The target is the putative phospholipid-binding lipoprotein MlaA from Fundidesulfovibrio.

Target sequence: MLVLALALAAQGCARKQAAAPLDPEDAPSAQIADPAEPWNRFWFGFNDVFFTYLGQPFSKGYKAVLPQYARDRIENIYSNALFPVRFLNAVFQLRPDKASRELGRFIVNSSFGLGGFLDLAASDKKLQPQSLDFGQTLGVWGADHGFYLVLPILGPSSLRDGFGMAVDATLQPTTYVDVPYLLTAGLYGAGRVNRLPEMIDLYMEIKRSAVEPYTAVRDAYAQLRERQVRQALAGAWYAPQAGEQAPAAPAAP

Starting nanobody, numbered sequentially along the chain: EVQLLESGGGEVQPGGSLRLSCAASGFFFPLYDMSWYRQAPGKQREWVSTIRFDGKADYAESVKGRFTISRDNAKNTLYLQMSSLRAEDTAVYYCAALPYFPMGYGGKDQGDDDYWGQGTLVTVKP

Predicted complex (target, then binder):
Amino acid sequence: MLVLALALAAQGCARKQAAAPLDPEDAPSAQIADPAEPWNRFWFGFNDVFFTYLGQPFSKGYKAVLPQYARDRIENIYSNALFPVRFLNAVFQLRPDKASRELGRFIVNSSFGLGGFLDLAASDKKLQPQSLDFGQTLGVWGADHGFYLVLPILGPSSLRDGFGMAVDATLQPTTYVDVPYLLTAGLYGAGRVNRLPEMIDLYMEIKRSAVEPYTAVRDAYAQLRERQVRQALAGAWYAPQAGEQAPAAPAAP
Amino acid sequence: EVQLLESGGGEVQPGGSLRLSCAASGFFFPLYDMSWYRQAPGKQREWVSTIRFDGKADYAESVKGRFTISRDNAKNTLYLQMSSLRAEDTAVYYCAALPYFPMGYGGKDQGDDDYWGQGTLVTVKP
Repeated sequence: MLVLALALAAQGCARKQAAAPLDPEDAPSAQIADPAEPWNRFWFGFNDVFFTYLGQPFSKGYKAVLPQYARDRIENIYSNALFPVRFLNAVFQLRPDKASRELGRFIVNSSFGLGGFLDLAASDKKLQPQSLDFGQTLGVWGADHGFYLVLPILGPSSLRDGFGMAVDATLQPTTYVDVPYLLTAGLYGAGRVNRLPEMIDLYMEIKRSAVEPYTAVRDAYAQLRERQVRQALAGAWYAPQAGEQAPAAPAAP
Repeated sequence: EVQLLESGGGEVQPGGSLRLSCAASGFFFPLYDMSWYRQAPGKQREWVSTIRFDGKADYAESVKGRFTISRDNAKNTLYLQMSSLRAEDTAVYYCAALPYFPMGYGGKDQGDDDYWGQGTLVTVKP
């Protein structure tokens, strides 16, 4: 009787703290469980060797051959080709506003933007780019990260986000159409390779500046993905009113 | 808990220089694009400059050539070196952190989820 009463009282206090609508919760939701840490550290070390000895020379050569303007054009085309994945995830999140924005972006960039070569939609405040993937969708549906996973070559991920990447691959129309493998591999491979130099540069900066790069990357990954889910929920008609407003000057005290 | 603390503001004569600092904590600083914004009395907040993790900087046209943004990822600190200050530069300057995600989960993040500091006042006395 007394032990049960104390347990209920303790839960009441914790419940009051958790009920506060704090932006971070200060809760460990920005942290991620790492039960497979030895496995993850092995692949982190593998990725370190890979990026240091193969990735960096490639990145330097790629940037020497392709100027920034050309790399930006490739990114725009690649991003435009991924429209179906973003559109379907907006639908899965029950966000017709985001789905219509993706459709508008695709129409503008495909027609007047020369198939995505130019991101003309980005000049319109109503058609700004947005992040949409199935890992985020699972987070909107209530799924937590699960546990931390370091993927070979691909870098930090989680159980949720790894599954989400697999689902996103099935959302691509080219998965179901008999398209020559060279065209499909060329499009998505070129797009992913085009993003590597920036990722490698970021990784090298983390290595240089962090005391413990493994935990720094893990914790940063969890914080960023959790924030993306919060942003996805912001303004949703079915979500609690968290009230994320457009970036404005903080009110004077 | 995320904190951005600006410092280095004050009064300066036209043509003078100031260096603003923004100390960041509570997040992994290198994964964020860092920005300076300013809000003059009676005006809307305006963008001043942004610096990527790798030091690539971009500037508003009104400050290009006079201001220099920099960052020290080891010290979690953002800087804005202001020179050739004019009366129009009088404003409260805010440090902001914008999430950046280089992994290819569908593109760059352009959300509104920013961290903001409390601001530091810069006054250019005529």

Every structure and outcome here is a computational prediction, and none has been tested in the lab.

The first candidate is Leu31Thr/Pro99Phe. The binder's Leu31, in CDR1, rests on the target's Leu202, while Pro99, in CDR3, only grazes Leu224. Predicted affinity is higher, and both edits are kept. In a shifted pose, Thr31 touches target Leu202 and Ile206, and Phe99 lies against Leu202 and Leu224, its backbone hydrogen bonding to Arg227. The large ring probably covers these greasy leucines better than proline does, though either edit could be responsible.

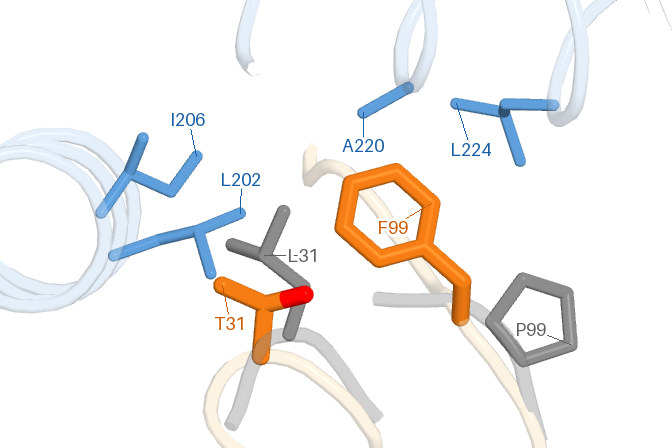
Leu31Thr/Pro99Phe near target Leu202, Ile206 and Leu224, with old side chains in gray, new ones in orange and target residues in blue. In every panel, a dashed line is a polar contact in that particular model; the discussion ignores those that don't recur across predictions.

Next comes Phe28Ile/Gly107Gln. In the best design so far, Phe28 sits on the target's Ser209 and Ala210, and Gly107 skims Ser79, Gln130 and Ser131. The pair is computed to be favorable and carries forward. The pose moves again: Ile28 settles on target Ala216, and binder Phe99 trades Leu202 and its backbone hydrogen bond for packing against Gln223 and Arg227. Gln107 makes only faint contact, so any benefit there may come from replacing a floppy glycine.

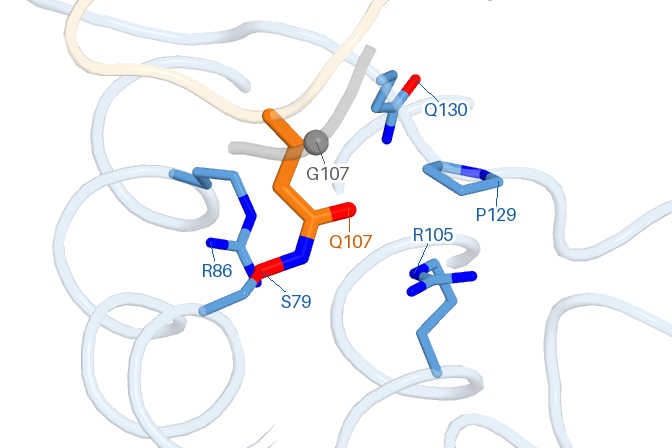
Gly107Gln beside target Ser79, Arg86 and Gln130.

Tyr105Leu/Asp112Phe replaces a tyrosine that hydrogen bonds to target Asp133 and leans on Met165 and Arg225, along with an aspartate that hardly reaches Arg227. Predicted affinity is about the same, so neither edit is adopted. Both new side chains only brush the target, suggesting that the tyrosine's contacts are worth less than they appear.

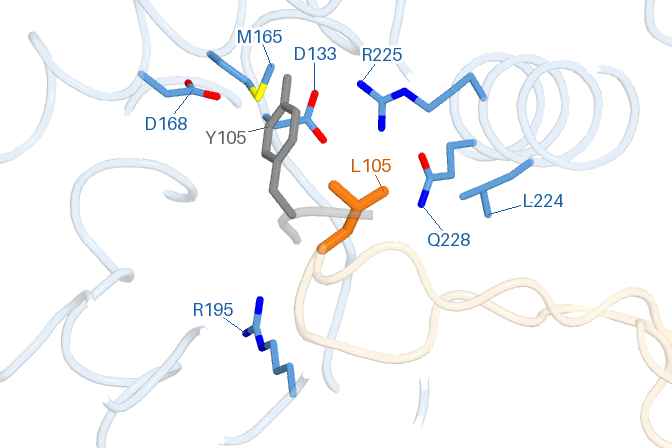
Tyr105Leu among target Asp133, Met165 and Arg225.

In Thr31Val/Asp114Glu, the outgoing threonine touches the target's Ile206 and the aspartate forms a salt bridge with Arg227. The result is computed to be neutral, and the best design so far stands. Val31, similar in shape to threonine, holds on to Ile206, so the hydroxyl seems unnecessary. The longer Glu114 loses the salt bridge at no evident cost.

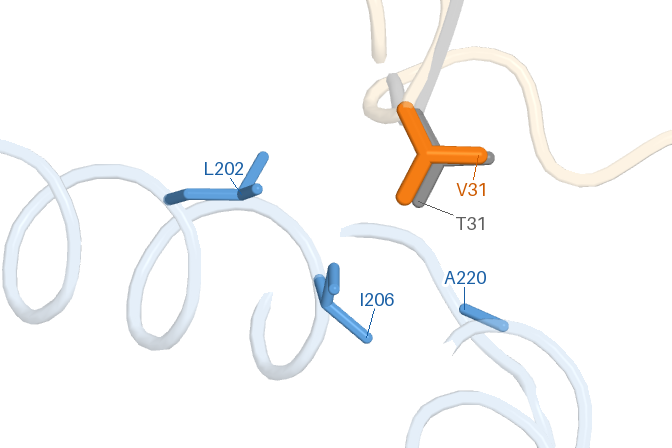
Thr31Val with target Leu202, Ile206 and Ala220.

Phe99Ser/Tyr100Lys alters neighboring CDR3 rings. Phe99 lies across target Ala220, Gln223, Leu224 and Arg227, while Tyr100 presses against Glu198 and hydrogen bonds to it. Predicted affinity is lower, and the pair is dropped. Ser99 hydrogen bonds to Arg227 but gives up the packing, and Lys100 scarcely reaches Glu198 despite their opposite charges. The pose shifts, and binder Met103 leaves target Met199. Lost coverage of the target's helices is a likely cause.

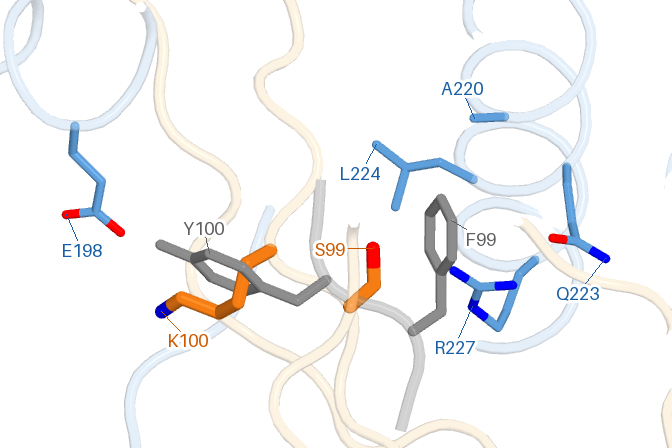
Phe99Ser/Tyr100Lys facing target Glu198, Gln223, Leu224 and Arg227.

Pro30Val/Gln107Gly swaps a proline resting on target Glu205 and a glutamine in light contact with Ser79, Arg86, Gln130 and Ser131. This candidate is computed to be unfavorable and is set aside. Val30 keeps Glu205 and adds Ile206, while Gly107 stays on the fringe, so the contacts do not explain the loss. Both edits free up the backbone, which may make the loops costlier to hold in place.

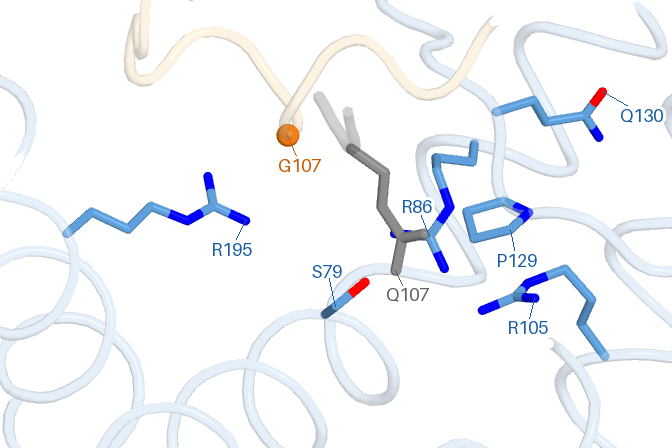
Gln107Gly near target Ser79, Arg86, Gln130 and Arg195.

Phe99Glu/Gln107Pro revisits that loosely placed glutamine, together with the ring spanning target Ala220, Gln223, Leu224 and Arg227. Predicted affinity holds level, and the edits are not retained. Glu99 still lies along Gln223 and Leu224, hydrogen bonds to the Leu224 backbone and makes a salt bridge with Arg227. Pro107 nestles against target Arg86 and Ser131. These gains may offset the missing ring.

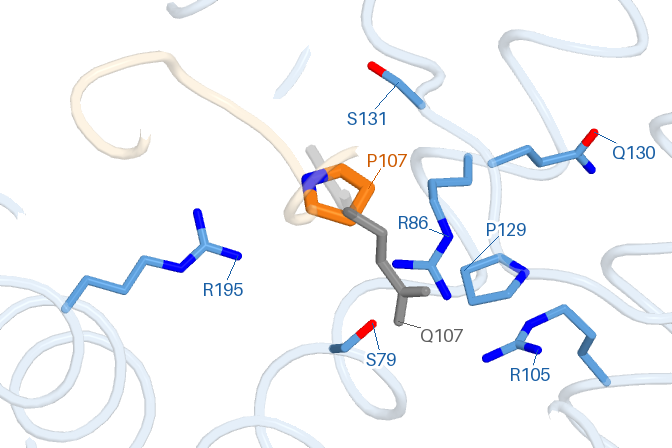
Gln107Pro alongside target Arg86, Gln130 and Ser131.

With Tyr105Arg/Tyr115Leu, two tyrosines are exchanged, the first contacting target Asp133, Met165 and Arg225 and the second just grazing Gln223. There is little change in predicted affinity, so both tyrosines stay. Arg105 makes only glancing contact with Asp133 and Arg195, and Leu115 has no stable partner. In the shifted pose, binder Asp113 takes over from Asp114 at target Arg227, hinting that these acidic neighbors can cover for each other.

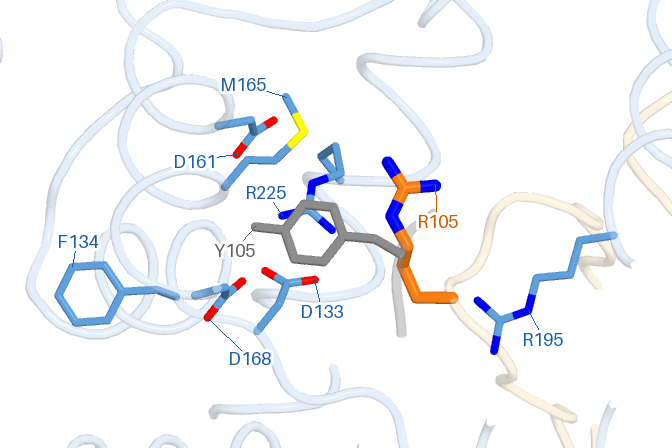
Tyr105Arg with target Asp133, Met165, Arg195 and Arg225.

Asp114Glu/Tyr115Asn edits the aspartate paired with target Arg227 and the tyrosine at the edge of Gln223. It is computed to be neutral and goes no further. Glu114 again loses the salt bridge, and Asn115 finds no lasting contact. Binder Asp113 pairs with target Arg230, which may compensate.

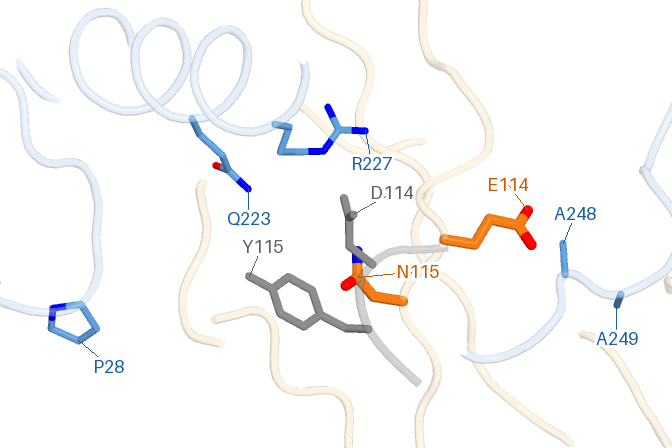
Asp114Glu/Tyr115Asn near target Gln223, Arg227 and Ala249.

Arg52Thr/Tyr105Phe changes a CDR2 arginine that forms a salt bridge with target Glu198, and the tyrosine that hydrogen bonds to Asp133. Predicted affinity is essentially unchanged, leaving the best design so far in place. Thr52 has no consistent contact, and Phe105 only skims target Arg192. Perhaps water satisfies these polar groups nearly as well as they satisfy each other.

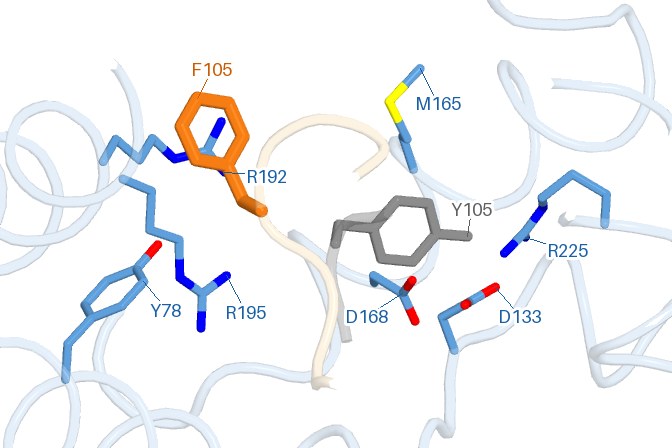
Tyr105Phe among target Asp133, Met165, Arg192 and Arg225.

Gly104Pro/Asp113Pro concerns two CDR3 residues, neither in sustained contact with the target. Predicted affinity is much higher, and this becomes the best design so far. Pro104 sits against the ring of target Tyr221, a common pairing for proline, while Pro113 merely brushes Pro247. Prolines also restrict the backbone and may hold CDR3 in a shape that suits the site, though their separate contributions are unknown.

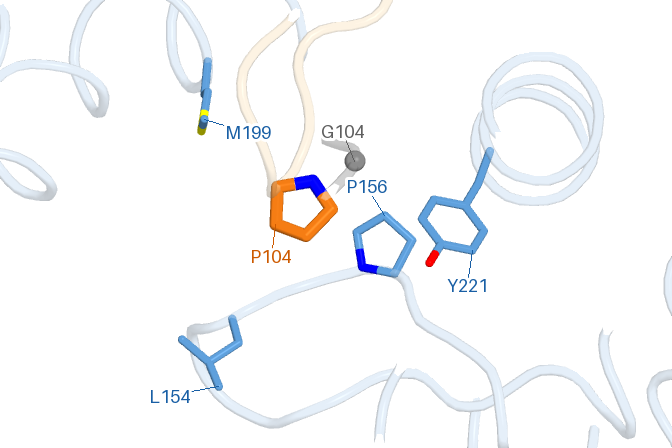
Gly104Pro beside target Leu154, Pro156, Met199 and Tyr221.

Pro30Tyr/Phe99His starts from a proline now touching target Glu205 and Ser209 and a phenylalanine on Ala220, Gln223 and Leu224. The combination is computed to be strongly unfavorable and is discarded. Tyr30 contacts Ser209 and Ala210, hydrogen bonding to the serine's backbone, and His99 retains only Leu224. The binder moves, and its Arg52 and Phe53 both lose target Glu198. Extra bulk in CDR1 may displace it, while the smaller, more polar histidine covers less of the helix.

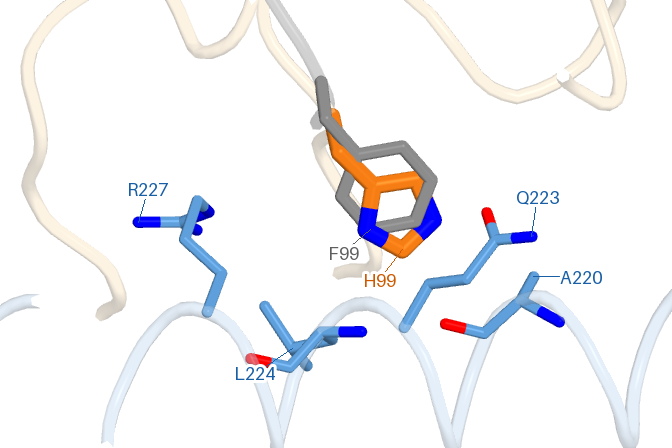
Phe99His facing target Ala220, Gln223, Leu224 and Arg227.

In Phe53Val/Met103Phe, the original phenylalanine spans target Glu198, Asp201 and Leu202, and the methionine tucks against Met199, Leu202 and Tyr203. Predicted affinity is far lower, so both originals remain. The pose changes, with Val53 reaching only Leu202 and Phe103 relocating to target Pro156, Tyr221 and Leu224. Shape seems to matter beyond hydrophobicity: valine may be too short, or the rigid ring may not fit where flexible methionine does.

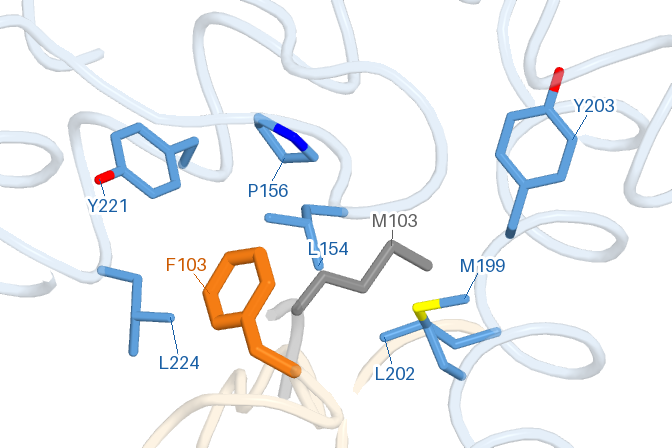
Met103Phe with target Pro156, Met199, Tyr203 and Tyr221.

Pro102Glu/Pro104Arg puts charged residues in place of prolines lying on target Leu202 and Tyr221, respectively. These edits are computed to be highly unfavorable and are rejected. In a rearranged pose, Glu102 gains a salt bridge with target Arg227 and a hydrogen bond to Gln231, but Arg104 finds no steady partner and binder Phe101 loses Tyr221. The polar gains apparently cannot replace the prolines' nonpolar packing and stiffness.

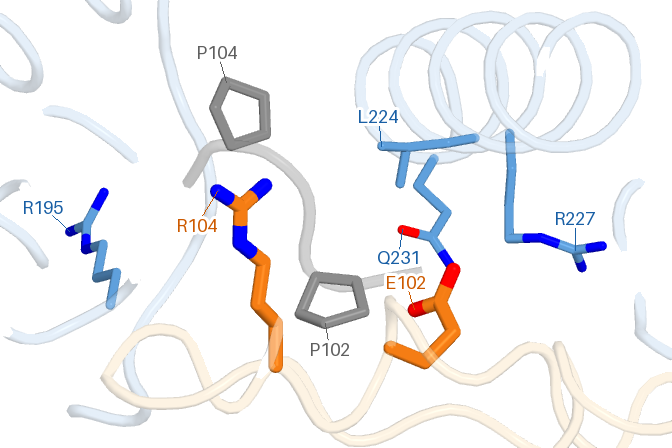
Pro102Glu/Pro104Arg near target Arg195, Leu224, Arg227 and Gln231.

The best design overall carries Phe28Ile/Leu31Thr/Pro99Phe/Gly104Pro/Gly107Gln/Asp113Pro. Its predicted affinity is much higher than the starting nanobody's, and its interface is modelled with confidence.

Final sequence: EVQLLESGGGEVQPGGSLRLSCAASGFIFPTYDMSWYRQAPGKQREWVSTIRFDGKADYAESVKGRFTISRDNAKNTLYLQMSSLRAEDTAVYYCAALFYFPMPYGQKDQGDPDYWGQGTLVTVKP

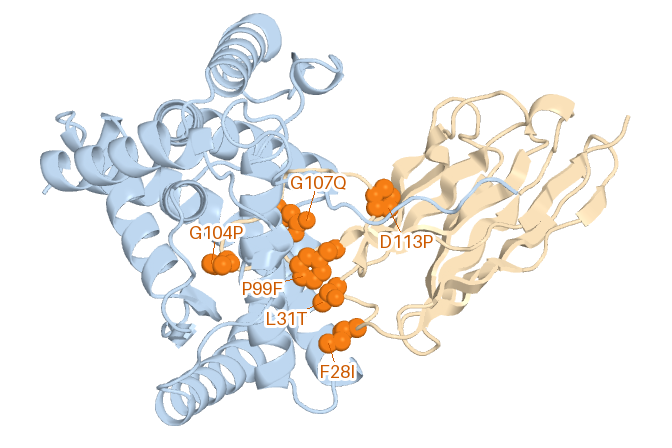
The whole final complex, with the target in pale blue, the binder in pale orange and side chains that differ from the start as orange spheres.

The predictions favor a binder that lays a stiff, largely nonpolar CDR3 across the target's helices. Binder Phe99 and Phe101 cover target Ala220 and Leu224, Pro102 and Met103 cover the patch around Met199 and Leu202, and Pro104 meets Tyr221. Alongside them, the rings of binder Phe53 and Tyr100 rest on target Glu198. In CDR1, the favored design has compact side chains: Ile28, Pro30 and Thr31. Position 99 appears to need enough reach to lie along the helix, with glutamate a possible alternative, and candidates fare better without glycine at 104 and 107.

Binder positions 52, 105, 112, 114 and 115 look tolerant, even where they make salt bridges or hydrogen bonds. Because the edits come in pairs, each single-position preference is an inference. With that caution, the predictions argue against shrinking the side chains at 53 and 99, placing bulky rings at 30 and 103, or trading the prolines at 102 and 104 for flexible, charged residues.